# Designing a minibinder against ribosomal protein bL27

A phenylalanine on a strand of the target offers an aromatic face amid glycines and polar loops. That target is Mycoplasma bL27, a protein of the large ribosomal subunit, and our binder is a helical chain of 65 residues. Every structure and binding effect here comes from computer prediction, with nothing measured.

Target sequence: MFDLQFFASKKGVGSTKNGRDSRPKYRGAKLSDGQFTNAGQIIYRQKGNVIYPGKNVGQGNDFTLFALKSGWVRYEPFGKGKKRVLVLENR

Starting binder: QPLTDEELALFEEYMVRGGQEYERQGLAELENIELFVNFMIEYMRRELSEEDYEIFERGFRAAFQ

Backbone model:
Amino acid sequence: MFDLQFFASKKGVGSTKNGRDSRPKYRGAKLSDGQFTNAGQIIYRQKGNVIYPGKNVGQGNDFTLFALKSGWVRYEPFGKGKKRVLVLENR
Amino acid sequence: QPLTDEELALFEEYMVRGGQEYERQGLAELENIELFVNFMIEYMRRELSEEDYEIFERGFRAAFQ
Repeated sequence: MFDLQFFASKKGVGSTKNGRDSRPKYRGAKLSDGQFTNAGQIIYRQKGNVIYPGKNVGQGNDFTLFALKSGWVRYEPFGKGKKRVLVLENR
Repeated sequence: QPLTDEELALFEEYMVRGGQEYERQGLAELENIELFVNFMIEYMRRELSEEDYEIFERGFRAAFQ
């Protein structure tokens, strides 16, 4: 009659042991050259200035690069041996 | 405390949601990162539950504090 015993335990599925560290953030490009991005989207995570912020790109205190506007990601040379990322408003 | 993979995905979604509103309000034209940071904090504090804001704040602090 009453068959609402479909309530699987929704919490504490507990599939992980404590010997496994999650990597909630990883370094490197989150968006590739030519890819569209929304404002606020993270473009590149890094521990130092491997990639520099260009136009329409902001940088946090941990050097994370993020889009300040929607547009298309462009990586390009920047000075001697450096690279920067910018967001193009047009393709 | 680091974010789990699931919490990181939520944080990144919140970043996009806030960024889209920031852009919709025309603030992106000012090219002012301090304005962006303050906007995101105030917007997310208003829009998210206390639990979800805690996820956002942990990710945001790691990046901007």

Replacements are always in the binder. Each candidate is built on the current lead, initially the starting design, and compared with it.

## The binder's N-terminus and first helix

Problem: Is Thr4Leu + Glu23Arg favourable or unfavourable for binding?

Solution: Very unfavourable, by prediction. Thr4 has no stable partner, but Glu23, in helix 1, rests against target Ala39 and hydrogen-bonds to target Ser70. The candidate has no reliable placement. Reversing charge near target Lys69 may be responsible, though neither replacement is isolated.

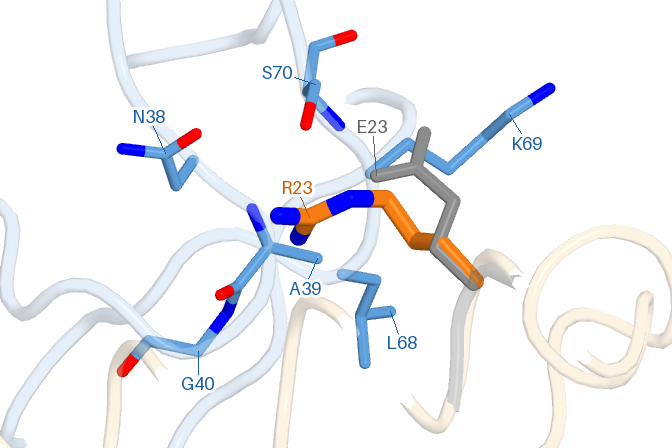
Glu23Arg overlaid on the earlier pose near target Ala39, Lys69 and Ser70, with the old side chain gray, the new orange and target residues blue. These views use one predicted model apiece and draw its polar contacts as dashes; the text goes by what most predictions agree on, which may be fewer bonds.

Problem: Does Thr4Tyr damage the interface?

Solution: Yes, predicted binding suffers. Neither residue at this loop position holds on to the target, so contacts do not explain the decline.

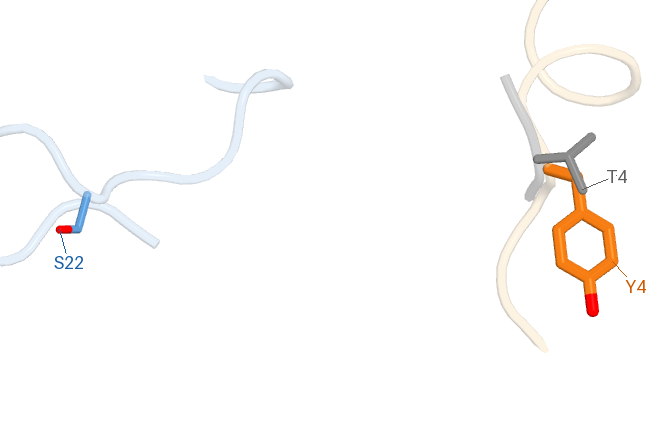
Thr4Tyr with target Ser22.

## The central loop and its flanking helices

Problem: A colleague thinks Glu29Tyr + Ile33Val binds more poorly than the current lead. Is that true?

Solution: No, it is predicted to bind more strongly and becomes the current lead. Loop residue 29 gives up a salt bridge to target Lys69, which tyrosine only grazes. In helix 2, residue 33 moves from target Gly58, Gln59 and Phe66 to Leu68. Binder Asp5 gains a salt bridge to target Lys25, and binder Glu31 a hydrogen bond to the target's Asn56 backbone. The smaller valine may ease the fit, but the credit belongs to the pair.

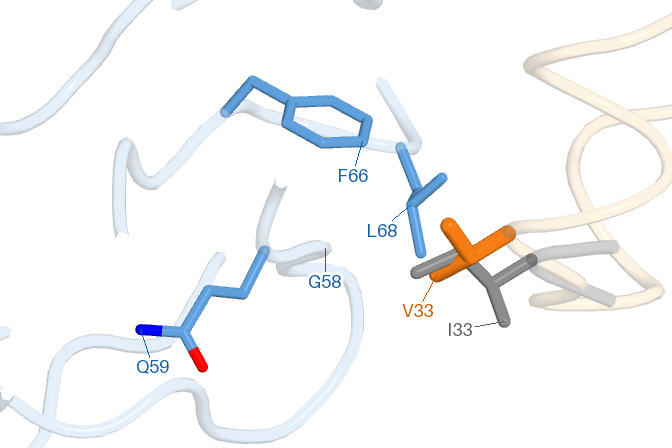
Ile33Val with target Gly58, Gln59, Phe66 and Leu68.

Problem: How would you classify Val16Tyr, favourable or unfavourable?

Solution: Strongly unfavourable in the model. Val16, in helix 1, nestles against target Asn38 and Gln41; tyrosine keeps only Asn38. Binder Asp5 and Val33 also lose their contacts, suggesting that the ring is too bulky here.

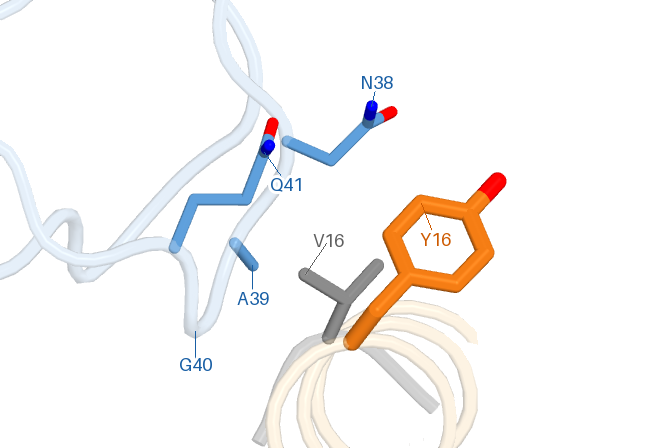
Val16Tyr with target Asn38 and Gln41.

Problem: Can you tell me whether Val16Ala + Val33Ile harms the interface?

Solution: Yes, binding is expected to suffer badly. Alanine only brushes target Ala39, Gly40 and Gln41, while isoleucine leaves target Leu68 and scarcely reaches its former partners. The binder shifts, and its Glu31 releases target Asn56. Alanine may be too short to replace valine's packing.

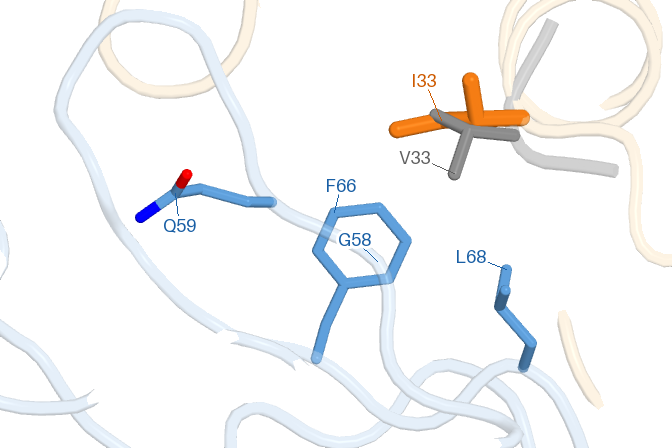
Val33Ile with target Gly58, Gln59, Phe66 and Leu68.

Problem: Is my colleague right to expect weaker binding from Glu12Leu + Glu31Ala?

Solution: Yes, the prediction agrees. Leucine in helix 1 retains packing on target Ile42 but cannot form Glu12's salt bridges to target Lys30 and Arg45. Alanine forfeits Glu31's bonds to target Lys55 and Asn56. Removing acids that face basic residues plausibly explains the loss.

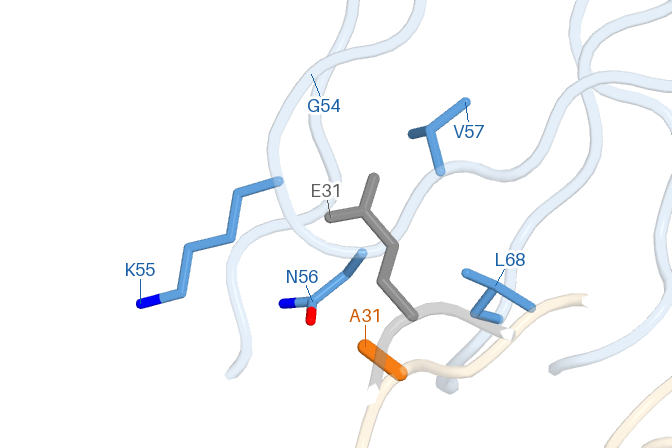
Glu31Ala with target Lys55, Asn56 and Leu68.

Problem: State whether Val16Phe + Phe36Ser is favourable for binding.

Solution: It is computed to be highly unfavourable. Phe36, in helix 2, normally lies against target Gly40, Phe66 and Leu68, and this candidate finds no dependable pose. Crowding at 16 and lost hydrophobic packing at 36 could both contribute.

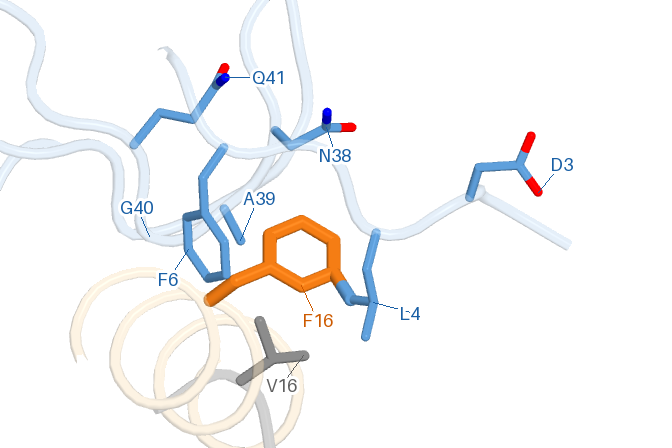
Val16Phe with target Asn38, Ala39, Gly40 and Gln41.

Problem: Would Val16Ala + Gln65Glu damage the interface?

Solution: Yes, severely, according to the prediction. Binder residue 65, at the chain's end, keeps its backbone hydrogen bond to target Asn61, while alanine again loses valine's packing on target Asn38 and Gln41. That points toward position 16, although the added charge may matter.

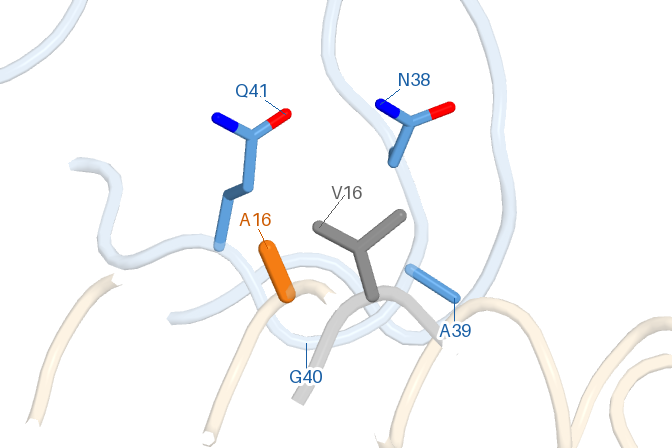
Val16Ala with target Asn38 and Gln41.

Problem: My colleague ranks Glu12Ser + Val33Tyr below the current lead. Do you agree?

Solution: Yes, predicted binding is far weaker. Serine loses Glu12's salt bridges and packing. Tyrosine trades target Leu68 for Gly58, Gln59 and Phe66, even hydrogen-bonding to the Gln59 backbone, but binder Glu31 loses its bond to target Asn56. New contacts need not repay lost ones.

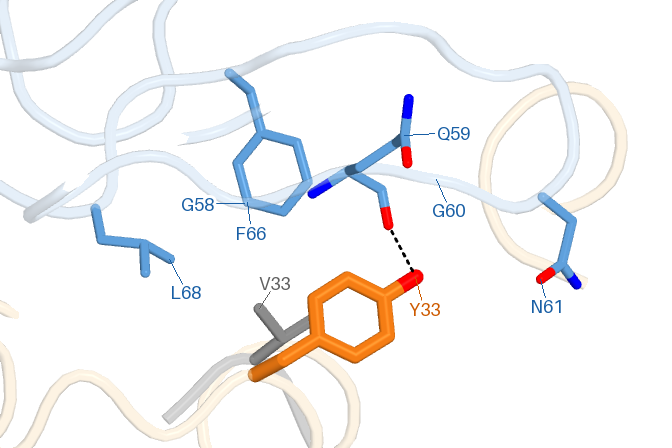
Val33Tyr with target Gly58, Gln59 and Phe66.

Problem: Is Glu31Gly + Phe36Leu favourable or unfavourable?

Solution: Markedly unfavourable, as modelled. Glycine gives up target Lys55 and Asn56, and leucine keeps target Gly40 without Phe66 or Leu68. Binder Tyr22 and Glu23 gain packing, while Asp5, Val16 and Ala28 lose contacts. Leucine may lack the ring's reach, and glycine may loosen the loop.

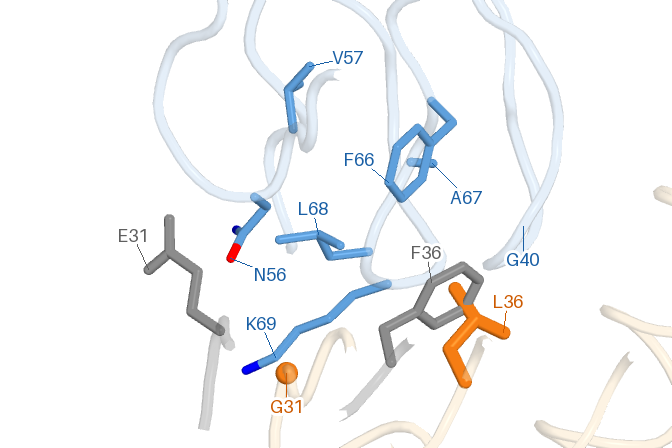
Phe36Leu + Glu31Gly with target Gly40, Asn56, Phe66 and Leu68.

## Across the three helices

Problem: Does Glu31Asp + Ala63Val hurt the interface?

Solution: No, it is predicted to benefit binding, and both replacements enter the current lead. Aspartate keeps the hydrogen bond to the target's Asn56 backbone but loses the Lys55 salt bridge. Valine, in helix 3, preserves backbone bonds to target Asn61 and Asp62 and adds packing on target Asp62 and Thr64. That may outweigh the losses, which include binder Val33's contact with target Leu68.

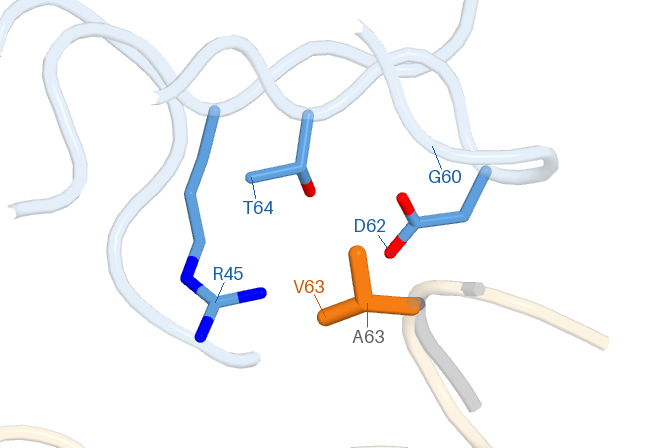
Ala63Val with target Asp62 and Thr64.

Problem: A colleague suspects that Asp5Asn + Phe36Ala weakens binding. What is your opinion?

Solution: The model agrees, by a wide margin. Asp5 has no stable partner in the current lead, and asparagine merely skims target Arg20, Asp21 and Lys25. Alanine at 36 only grazes target Leu68, making the missing ring the likelier cause.

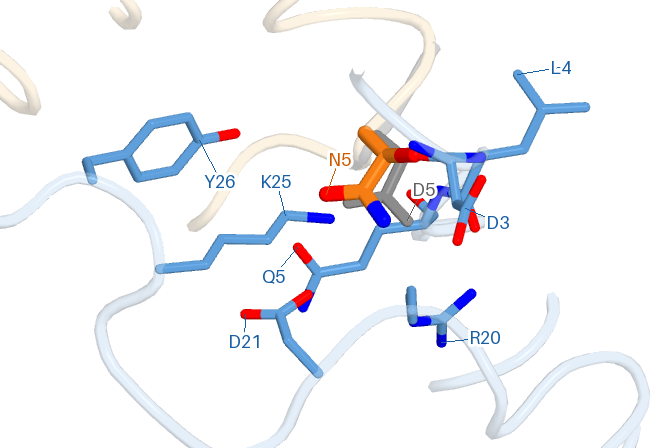
Asp5Asn, with the old binder overlaid on the new pose, near target Arg20, Asp21 and Lys25.

Problem: Should we call Glu23Gln + Ala62Arg favourable or unfavourable?

Solution: Decidedly unfavourable, by computation. Glutamine keeps the hydrogen bonds to target Ser70 but loses packing on target Ala39. Binder residue 62, in helix 3, hardly meets target Asp62 before or after, and binder Gln20 gains a hydrogen bond to target Asn38. These modest changes explain little; losing negative charge near target Lys69 may matter.

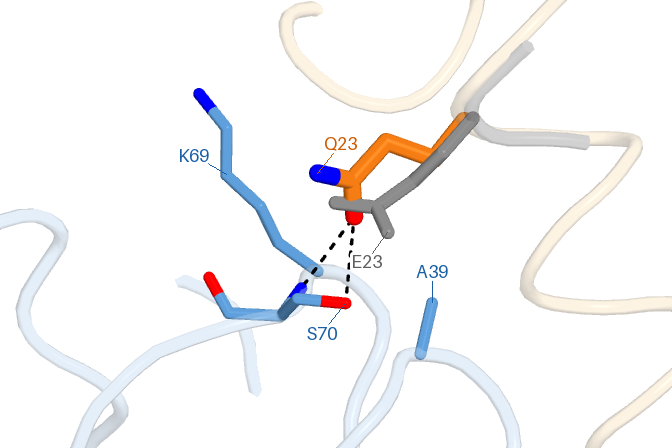
Glu23Gln with target Ala39, Lys69 and Ser70.

Problem: Would you expect Leu3Glu + Gly19Pro to damage the interface?

Solution: Yes, predicted binding falls sharply. Leu3 has no regular partner, and glutamate only brushes target Tyr26. Proline presses on target Gly40 and Gln41, where glycine made little contact. The binder shifts: its Leu8, Phe11 and Met15 gain packing, but Val16 loses its partners and Glu12 releases target Arg45. Proline may distort helix 1.

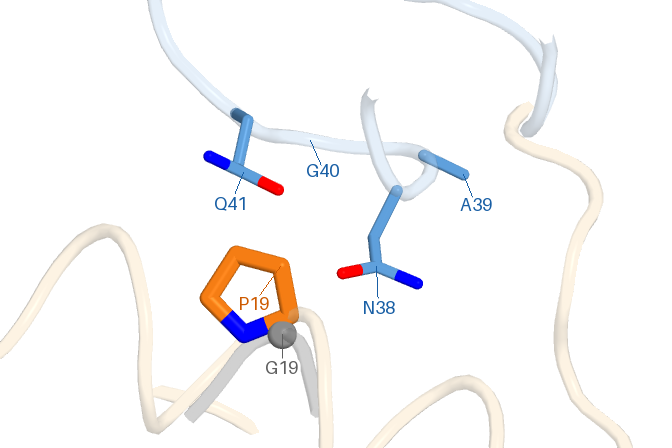
Gly19Pro, with the old binder overlaid on the new pose, near target Gly40 and Gln41.

Problem: Is it true, as my colleague believes, that Glu23Phe binds more poorly than the current lead?

Solution: Yes, much more poorly in the prediction, with no trustworthy pose. Phenylalanine can neither accept glutamate's hydrogen bonds from target Ser70 nor complement nearby Lys69. This lone replacement supports the importance of Glu23.

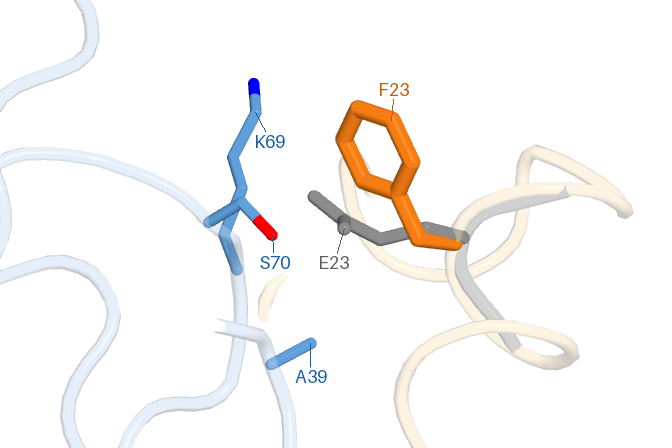
Glu23Phe overlaid on the earlier pose near target Ala39, Lys69 and Ser70.

Problem: State whether Val63Ile is favourable or unfavourable.

Solution: Favourable, by prediction, and it is kept. Isoleucine retains valine's backbone bonds and its packing on target Asp62 and Thr64, perhaps filling the space better. Binder Gln20 gains a hydrogen bond to target Asn38 and binder Val33 settles against target Gly58, though binder Glu12 loses its salt bridge to target Arg45.

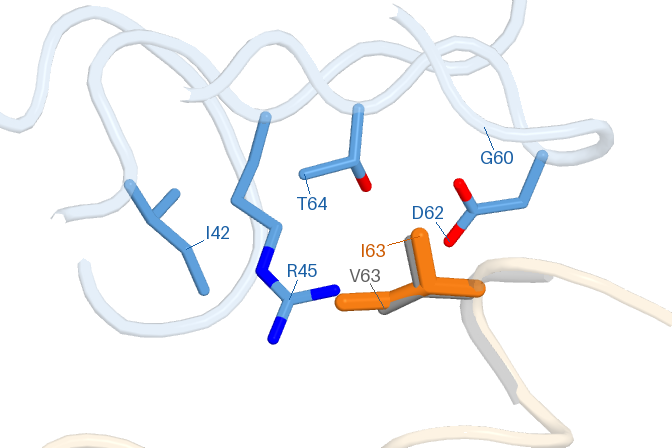
Val63Ile with target Arg45, Asp62 and Thr64.

## The whole interface

The best design carries Glu29Tyr + Glu31Asp + Ile33Val + Ala63Ile. Its modelled interface is confident, and its predicted binding far exceeds that of the start.

Final binder: QPLTDEELALFEEYMVRGGQEYERQGLAYLDNVELFVNFMIEYMRRELSEEDYEIFERGFRAIFQ

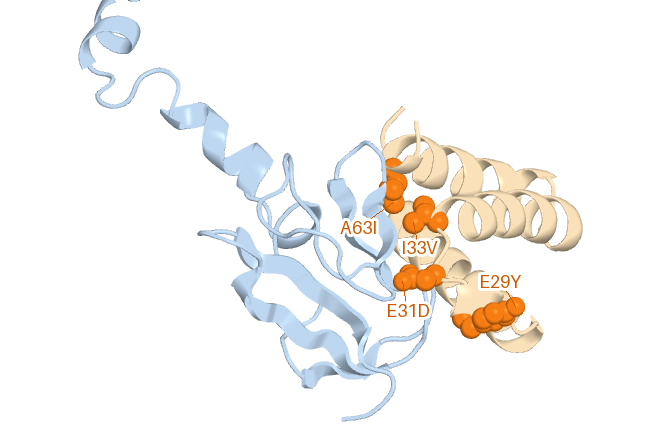
The final complex, with the target pale blue, the binder pale orange and side chains that differ from the start as orange spheres.

The predictions favour a compact valine at binder position 16 against target Asn38 and Gln41, and glutamate at 23 beside target Ser70. They favour binder Phe36 on target Gly40, Phe66 and Leu68, although it is only ever replaced alongside another residue. The same caveat applies to a small hydrophobic residue at 33 and an acid at 31 that bonds to the target's Asn56 backbone. At binder position 63 they prefer a branched hydrophobic side chain, with isoleucine the best tried, while the neighbouring binder Phe64 covers target Gly60 and Phe66.

The predictions argue against rings or alanine at 16, losing the acid at 23, shrinking Phe36 and placing proline at 19. Individual salt bridges appear more negotiable, since every improvement gives one up.